The binder covers a patch of an acylphosphatase from a Calditrichota bacterium: a helix rich in arginine and tyrosine, the glycine-rich loop leading into it, a second loop nearby, and the strand and tail that end the chain.

Target sequence: MTQKALQVKVFGMVQGVGFRYYTLRRAQHYRLNGYVKNLPDRTVEAYAEGAEETLQHFLADLRRGPSGSQVDDLKVEWLAYSGKYSGFDIKF

Starting antibody Fv: VH: EVQLLESGGDLIQPGGSLRLSCAASGVTFSNSSLSWVRQAPGKGLEWVSIIFNDGEIGYADSVKGRFTISRDNSKNTLYLQMHSLRAEDTAVYYCARVDDNGGMDVWGKGTTVTVSS VL: DIVMTQSPSFLSASVGDRVTITCRASQGVKSLLAWYQQKPGKAPKLLIQAVSTLQSGVPSRFSGSGSGTEFTLTISSLQPEDFATYYCQQTYITPWTFGQGTKVEIK

Computed backbone of the complex, before any changes:
Amino acid sequence: MTQKALQVKVFGMVQGVGFRYYTLRRAQHYRLNGYVKNLPDRTVEAYAEGAEETLQHFLADLRRGPSGSQVDDLKVEWLAYSGKYSGFDIKF
Amino acid sequence: EVQLLESGGDLIQPGGSLRLSCAASGVTFSNSSLSWVRQAPGKGLEWVSIIFNDGEIGYADSVKGRFTISRDNSKNTLYLQMHSLRAEDTAVYYCARVDDNGGMDVWGKGTTVTVSS
Amino acid sequence: DIVMTQSPSFLSASVGDRVTITCRASQGVKSLLAWYQQKPGKAPKLLIQAVSTLQSGVPSRFSGSGSGTEFTLTISSLQPEDFATYYCQQTYITPWTFGQGTKVEIK
């Protein structure tokens, strides 16, 4: 299993709709480490690391989003696994 | 203004069934994660169940297999179907909205379930 | 399950006192820690979420702090209307769990 990381920026109607909690639960399901936070430009940023195949499923879940969200686009940057995160957090 | 109102609490015998309802107003119901929390007389708060805004469901171990949470977005109503009721299920049952940051920021007034012979 | 343990379970204090309630989690809960106030016969009221974020309409004498497994609710100058029971709650991992509560009585 190849360990990778990604940072993804999520565009659309994605703040105030439970997107960060949805992201947390999906990351926990896949046992990914990292974080999710709201950005001042009304987007959501997530950083996740773990198995590459699992990260692909995670991205698919983010593109779907929770009820009441509208995901218009994802900007994904694939990165080397860092190993510096333990668990997955919501940053405020 | 967001308001939640529970109903369906009753006096019932052990082994019985009961369905609680929670009507929501002033909130976009389909966007919300909603939870049941109960409080036995003179006791603390106990989380019972949640239905997340993506439809995923969680239960406390004490109610798993006996209680079913569901919602009907067309009626803006959350339900808790309870089966095989026991004396220890006696409580005030609250429904609550879960905020994006995980806090329960809107609560109903509660409905009372009493399980007694 | 993550066990949330509050300390103290009961306290009595005078108007104007600084009151501190602690909440300890049996494992880390990140920032997903909330505090509630409940008065007799009423539903709980959210005071603080995300460890330290004060809810709208909650007086500034309430504050929250902590990280990891240990968290604190502070009332800087206790008022008569603060007579209540206070609960912490983690919402990091289901089953979500509350602390056992801290009853605050005013002398």

Binder residues carry the prefix H: (heavy chain) or L: (light chain), and target residues have none. Numbering is sequential along each chain and follows no antibody scheme. All structures and binding outcomes here are computer predictions, with nothing measured. Each candidate is made from the template, the best design so far, which is initially the starting Fv.

## Candidate 1

The backbone of H:Ser30 hydrogen-bonds to Ser67, while H:Asn101 hydrogen-bonds to Arg20 and rests against Phe92. Is H:S30L/H:N101E favourable or unfavourable for binding?

Prediction: Neither; it looks neutral, and the template stays. H:Glu101 forms a salt bridge with Arg20 and still meets Phe92, but H:Leu30 only grazes Ser67, and two hydrogen bonds to the glycine-rich loop disappear. Gains and losses may cancel.

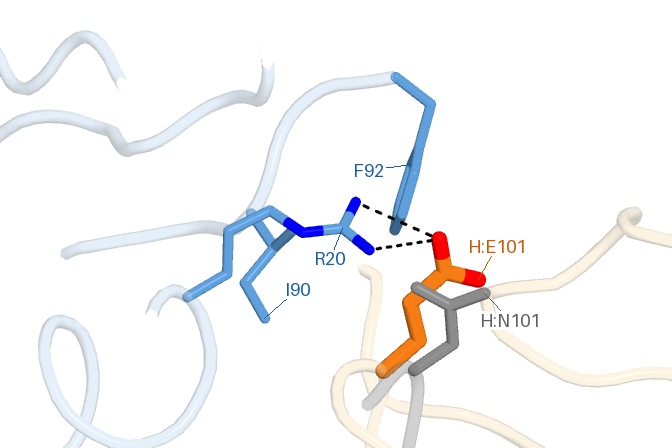
H:N101E beside Arg20, Ile90 and Phe92, with the old side chain in gray, the new in orange and target residues in blue. In every panel, a dashed line is a polar contact in that particular model; the text counts only contacts that most of the models share.

## Candidate 2

H:Ser30 has its backbone bond to Ser67, and L:Leu32 lies against Tyr21 and Leu24. Suppose H:S30T/L:L32R were present. Would the Fv become a poorer binder?

Prediction: Yes, a far poorer one. L:Arg32 pairs with Asp89 and touches Leu24 and Ile90, but leaves Tyr21. H:Thr30 hardly reaches its loop, and H:Asn101 loses its bond to Arg20. Putting a charge into a hydrophobic patch is a plausible cost, though neither edit is tested alone.

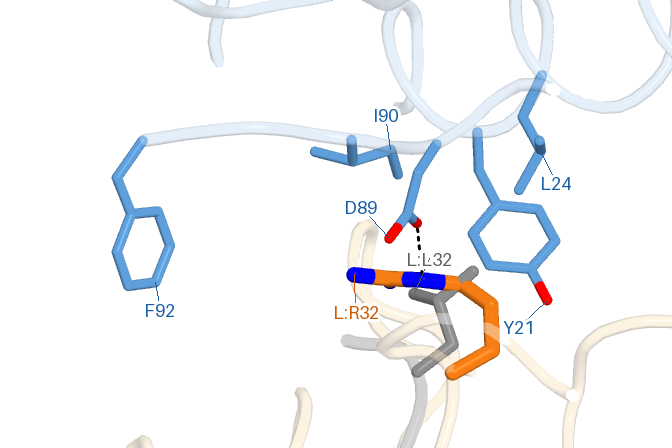
L:L32R among Tyr21, Leu24, Asp89, Ile90 and Phe92.

## Candidate 3

L:Tyr92 leans on Leu24 and hydrogen-bonds to the Phe88 backbone, while its own backbone bonds to Gln28. L:Trp96 sits against Tyr21. What does L:Y92H/L:W96I do to complex formation?

Prediction: Complex formation is expected to be disfavoured. L:His92 adds a bond to Gln28 but gives up Leu24 and Phe88, and L:Ile96 makes no lasting contact. Either edit could be responsible; isoleucine is probably too small to replace the broad tryptophan ring beside Tyr21.

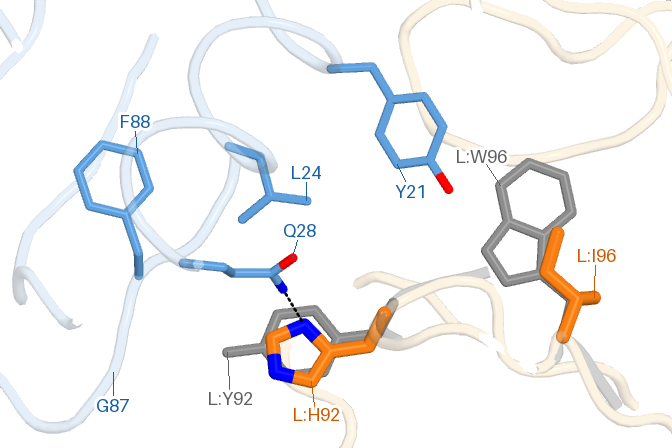
L:Y92H/L:W96I with Tyr21, Leu24, Gln28 and Phe88.

## Candidate 4

H:Asn101 hydrogen-bonds to Arg20 and touches Phe92. Is H:N101W favourable or unfavourable for binding?

Prediction: Unfavourable. H:Trp101 spreads over Arg20, Ile90 and Phe92, but the hydrogen bond to Arg20 is gone. Tryptophan has no side-chain oxygen to accept a bond from arginine, and its extra surface apparently fails to compensate.

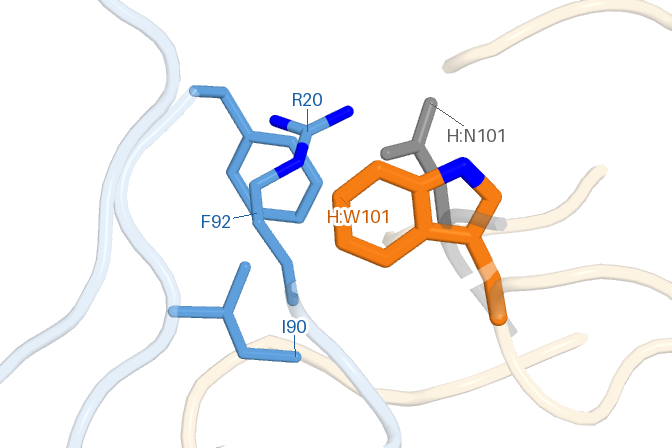
H:N101W next to Arg20, Ile90 and Phe92.

## Candidate 5

L:Tyr92, in CDR-L3, contacts Leu24, Gln28 and Phe88. With L:Y92T, would the Fv bind more poorly?

Prediction: No, about as well as before, and the template stays. L:Thr92 keeps only the backbone bond to Gln28, which needs no particular side chain. The ring seems dispensable, pointing to L:W96I as the likelier problem in candidate 3. The bonds from H:Ser30 and H:Asn31 to Ser67 and Gly68 also vanish without evident cost.

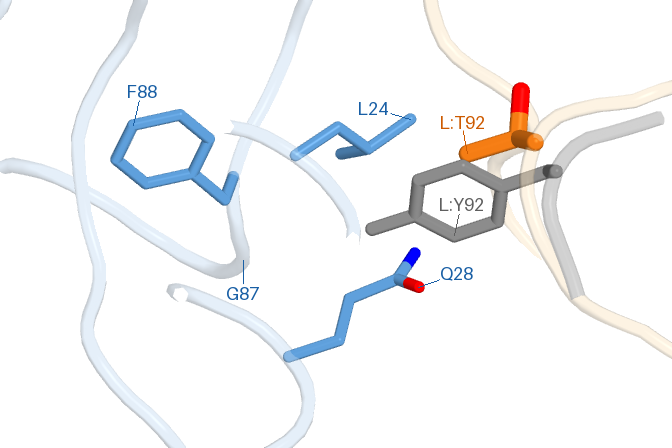
L:Y92T near Leu24, Gln28, Gly87 and Phe88.

## Candidate 6

H:Asp54, in CDR-H2, touches Tyr22 and forms a salt bridge with Arg25 on the helix. How does H:D54V affect complex formation?

Prediction: It is expected to be strongly disfavoured. H:Val54 contacts Tyr22, Pro66 and Ser67, but cannot pair with Arg25. This basic stretch of helix appears to need a negative charge here, even with H:Glu56 close by.

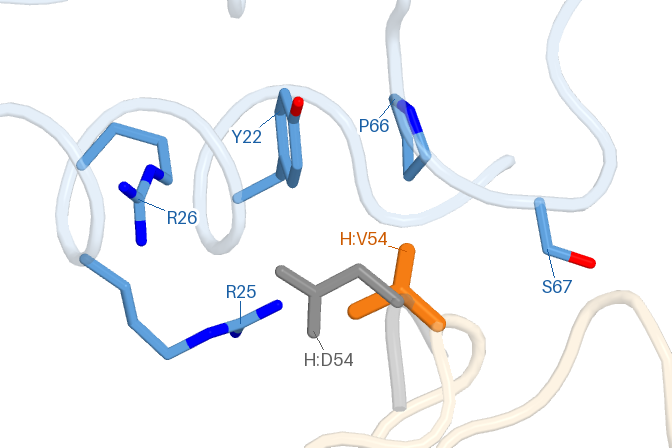
H:D54V with Tyr22, Arg25, Arg26, Pro66 and Ser67.

## Candidate 7

H:Gly102, in CDR-H3, only brushes Tyr21. Does H:G102W favour or disfavour binding?

Prediction: It disfavours binding. H:Trp102 reaches Tyr21, Ile90 and Phe92, yet H:Asp100 no longer rests on Gly18, and the bonds to Ser67 and Gly68 are lost. The loop may need the small size or flexibility of glycine to seat its neighbours.

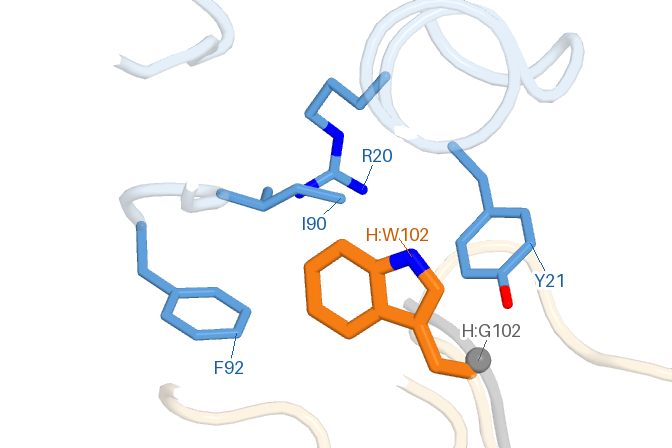
H:G102W among Arg20, Tyr21, Ile90 and Phe92.

## Candidate 8

Neither H:Ile57 in CDR-H2 nor L:Thr53 in CDR-L2 touches the target consistently. Suppose H:I57T/L:T53R were present. Would the Fv become a poorer binder?

Prediction: No, a better one, and both edits join the template. L:Arg53 lies against Phe92, which L:Leu32 now also reaches, while H:Thr57 still has no stable contact. H:Asn31 loses its bond to Gly68, and H:Phe52 leaves Tyr21. Arginine's flat, charged tip suits an aromatic ring and may explain the gain, but an indirect contribution from H:I57T cannot be excluded.

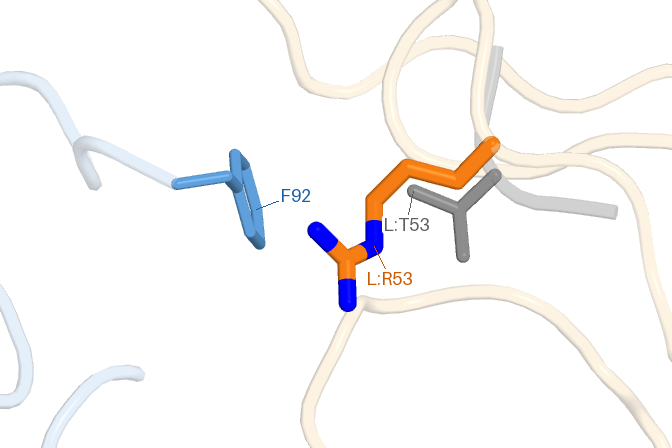
L:T53R beside Phe92.

## Candidate 9

H:Asn101 meets Arg20 and Phe92, and L:Ile93 just skims Gln28. What does H:N101D/L:I93T do to complex formation?

Prediction: Complex formation is expected to be disfavoured. H:Asp101 makes a salt bridge with Arg20 and retains Phe92, while L:Thr93 remains marginal. L:Leu32 trades Phe92 for Leu24, and L:Thr91 loses a bond to Tyr21. These contacts do not clearly explain the decline, but a new salt bridge evidently guarantees no gain.

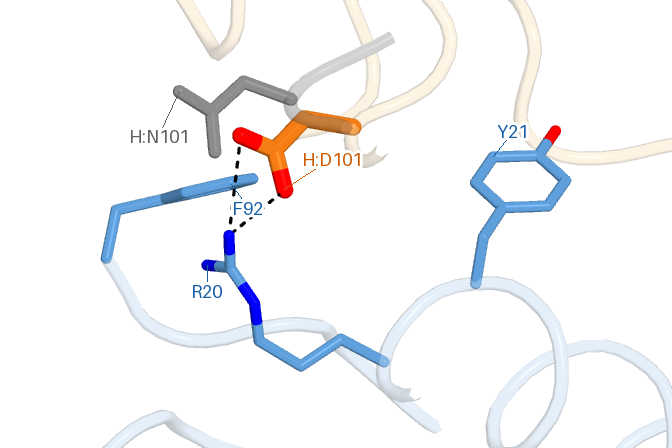
H:N101D with Arg20, Tyr21 and Phe92.

## Candidate 10

H:Asn101 bonds to Arg20, and L:Leu32 now nestles among Tyr21, Ile90 and Phe92. Is H:N101E/L:L32H favourable or unfavourable for binding?

Prediction: Strongly unfavourable. H:Glu101 again pairs with Arg20. L:His32 bonds to Asp89 and keeps Ile90 but loses both aromatic partners, and L:Arg53 comes off Phe92. Since H:N101E is tolerated in candidate 1, suspicion falls on L:L32H. As in candidate 2, a polar link to Asp89 seems a poor exchange for leucine's hydrophobic fit.

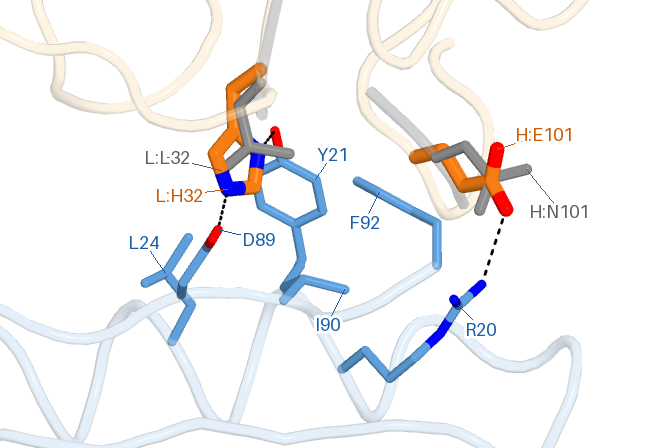
H:N101E/L:L32H with Arg20, Tyr21, Asp89, Ile90 and Phe92.

## Candidate 11

H:Phe52 lies along Arg25, while H:Asp100 touches Gly16 and hydrogen-bonds to the Gly18 backbone. With H:F52V/H:D100T, would the Fv bind more poorly?

Prediction: Yes, far more poorly. The modelled complex is too uncertain for new contacts to be read. Removing both a ring at the helix and a carboxylate at the glycine-rich loop may cost two anchors, but their shares cannot be separated.

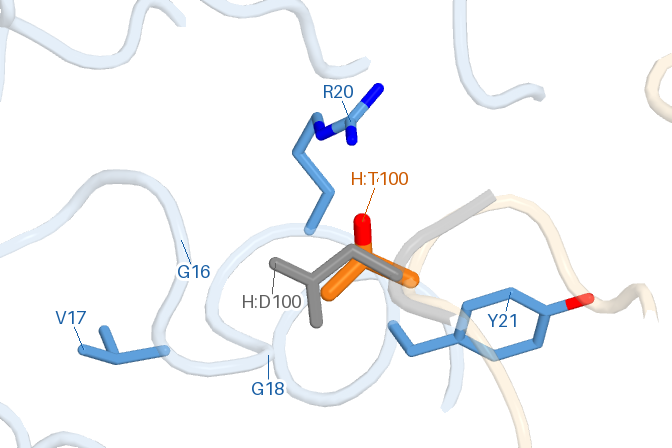
H:D100T laid onto the template's pose, with Gly16, Val17, Gly18, Arg20 and Tyr21.

## Candidate 12

H:Phe52 contacts Arg25, and L:Thr91 hydrogen-bonds to Tyr21 through both backbone and side chain. How does H:F52Y/L:T91N affect complex formation?

Prediction: It is expected to be essentially unaffected, and the template stays. H:Tyr52 still lies along Arg25, and L:Asn91 makes both bonds to Tyr21. Each replacement preserves the old chemistry, aromatic or polar, which probably explains the tolerance.

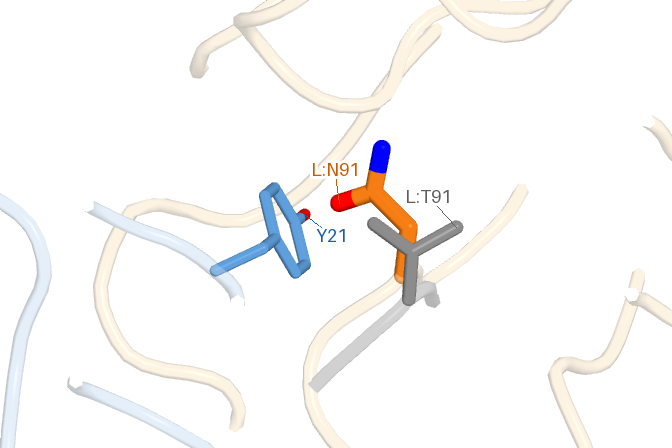
L:T91N beside Tyr21.

## Candidate 13

In the current template, L:Ser31 of CDR-L1 hydrogen-bonds to Asp89 and the Ile90 backbone, and touches Phe92. Is L:S31I favourable or unfavourable for binding?

Prediction: Unfavourable. L:Ile31 keeps the Phe92 contact but makes neither hydrogen bond, and other contacts are unchanged. A small hydroxyl side chain likely suits the strand's exposed polar groups better than a branched hydrocarbon does.

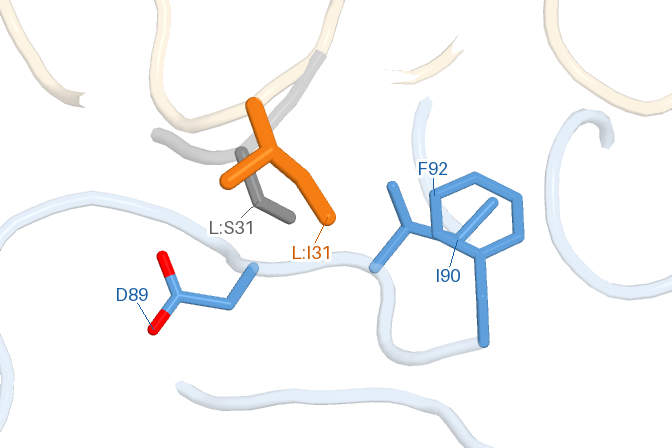
L:S31I next to Asp89, Ile90 and Phe92.

## Candidate 14

H:Asp100 engages Gly16 and Gly18, while L:Tyr92 meets Leu24, Gln28 and Phe88. Suppose H:D100G/L:Y92Q were present. Would the Fv become a poorer binder?

Prediction: Yes, a much poorer one. H:Gly100 lets go of the loop and scarcely reaches Arg20 and Tyr21. L:Gln92 loses Leu24 but keeps both hydrogen bonds. Because candidate 5 tolerates losing that tyrosine, H:D100G is the likelier cause. A carboxylate is well suited to the backbone NH groups of a glycine-rich loop at the start of a helix.

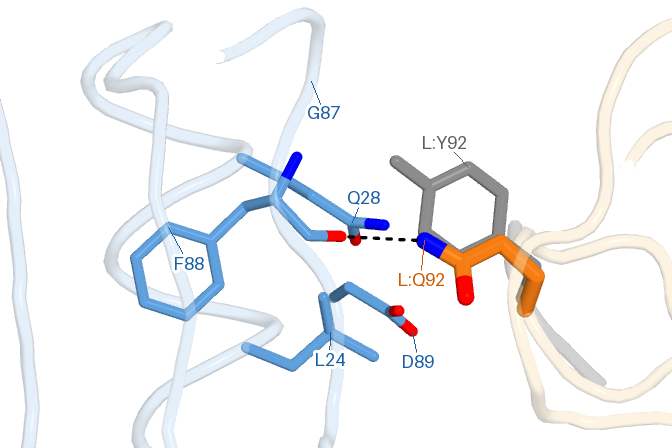
L:Y92Q near Leu24, Gln28, Phe88 and Asp89.

## Candidate 15

H:Ser33, in CDR-H1, has no persistent contact with the target. What does H:S33F do to complex formation?

Prediction: Complex formation is expected to be favoured, and the edit joins the template. H:Phe33 settles against Gly18 and Tyr21, and H:Asn53 gains a bond to the Ser67 backbone. The ring seems to fill space that serine leaves empty and, unlike the tryptophan in candidate 7, costs no existing contact.

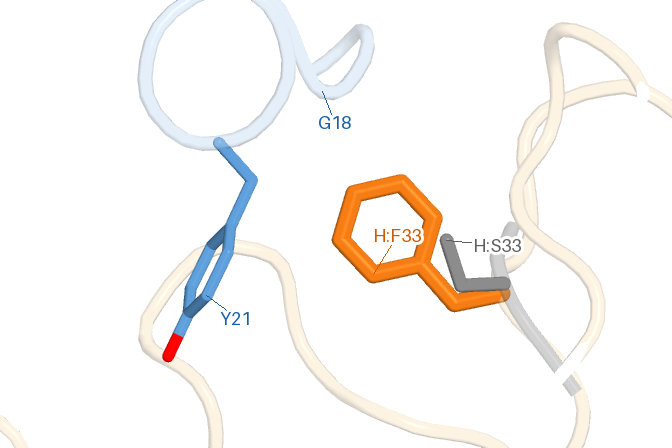
H:S33F beside Gly18 and Tyr21.

## Candidate 16

L:Thr91 holds Tyr21 with backbone and side-chain hydrogen bonds. Does L:T91I favour or disfavour binding?

Prediction: Neither; it looks neutral and is not carried forward. L:Ile91 keeps only the backbone bond, and L:Leu32 slips off Tyr21. With asparagine and isoleucine both tolerated, the threonine hydroxyl appears to contribute little.

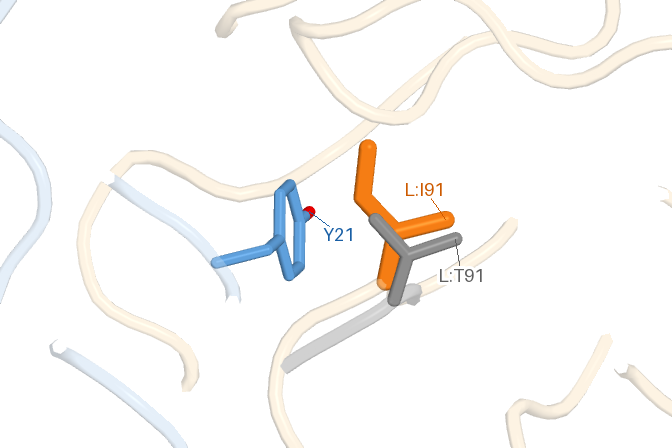
L:T91I next to Tyr21.

## Candidate 17

L:Ile93 makes only glancing contact with Gln28. With L:I93N, would the Fv bind more poorly?

Prediction: No, about as well as before, so the template stays. L:Asn93 gains a hydrogen bond to Gln28. Such a bond may merely replace those that both amides would make with water.

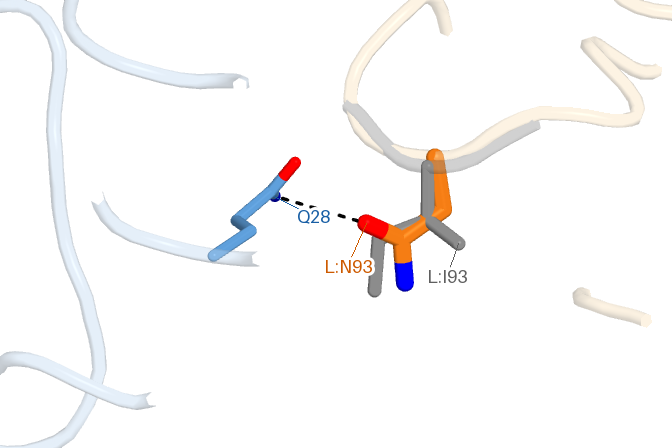
L:I93N beside Gln28.

## What the target wants

The best design overall is candidate 15, which carries H:S33F/H:I57T/L:T53R and is predicted to bind better than the starting Fv.

Final sequence: VH: EVQLLESGGDLIQPGGSLRLSCAASGVTFSNSFLSWVRQAPGKGLEWVSIIFNDGETGYADSVKGRFTISRDNSKNTLYLQMHSLRAEDTAVYYCARVDDNGGMDVWGKGTTVTVSS VL: DIVMTQSPSFLSASVGDRVTITCRASQGVKSLLAWYQQKPGKAPKLLIQAVSRLQSGVPSRFSGSGSGTEFTLTISSLQPEDFATYYCQQTYITPWTFGQGTKVEIK

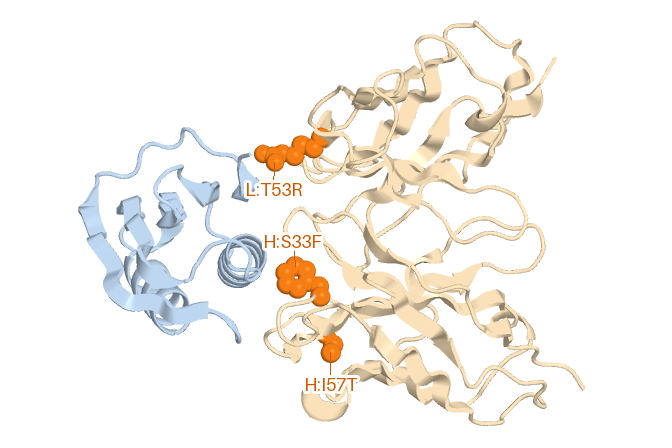
The whole final complex, with the target pale blue, the binder pale orange and side chains that differ from the start as orange spheres.

The predictions favour close packing around two target rings. Tyr21 is met by aromatic H:Phe33 and L:Trp96 and by hydrophobic L:Leu32. That leucine also reaches Phe92, alongside L:Ala50 and L:Arg53, although the arginine's benefit is seen only together with H:I57T.

They also favour acids at particular sites: H:Asp54 opposite Arg25, supported by H:Glu56, and probably H:Asp100 at the glycine-rich loop and Arg20. Small residues suit the positions held by L:Ser31, where a hydroxyl can reach the strand, and by H:Gly102. Nothing tried improves on the compact, polar H:Asn101. There is more freedom at L:Thr91 and L:Tyr92, whose backbone bonds survive substitution, and at L:Ile93, while H:Phe52 accepts another aromatic ring.

The predictions argue against removing the acids H:Asp54 and H:Asp100, replacing L:Leu32 with a polar or charged residue, shrinking L:Trp96, or putting tryptophan in place of H:Asn101 or H:Gly102, though several of these warnings rest on paired edits. Both predicted gains come with new packing from a position that previously had no consistent contact, while the main anchors stay in place.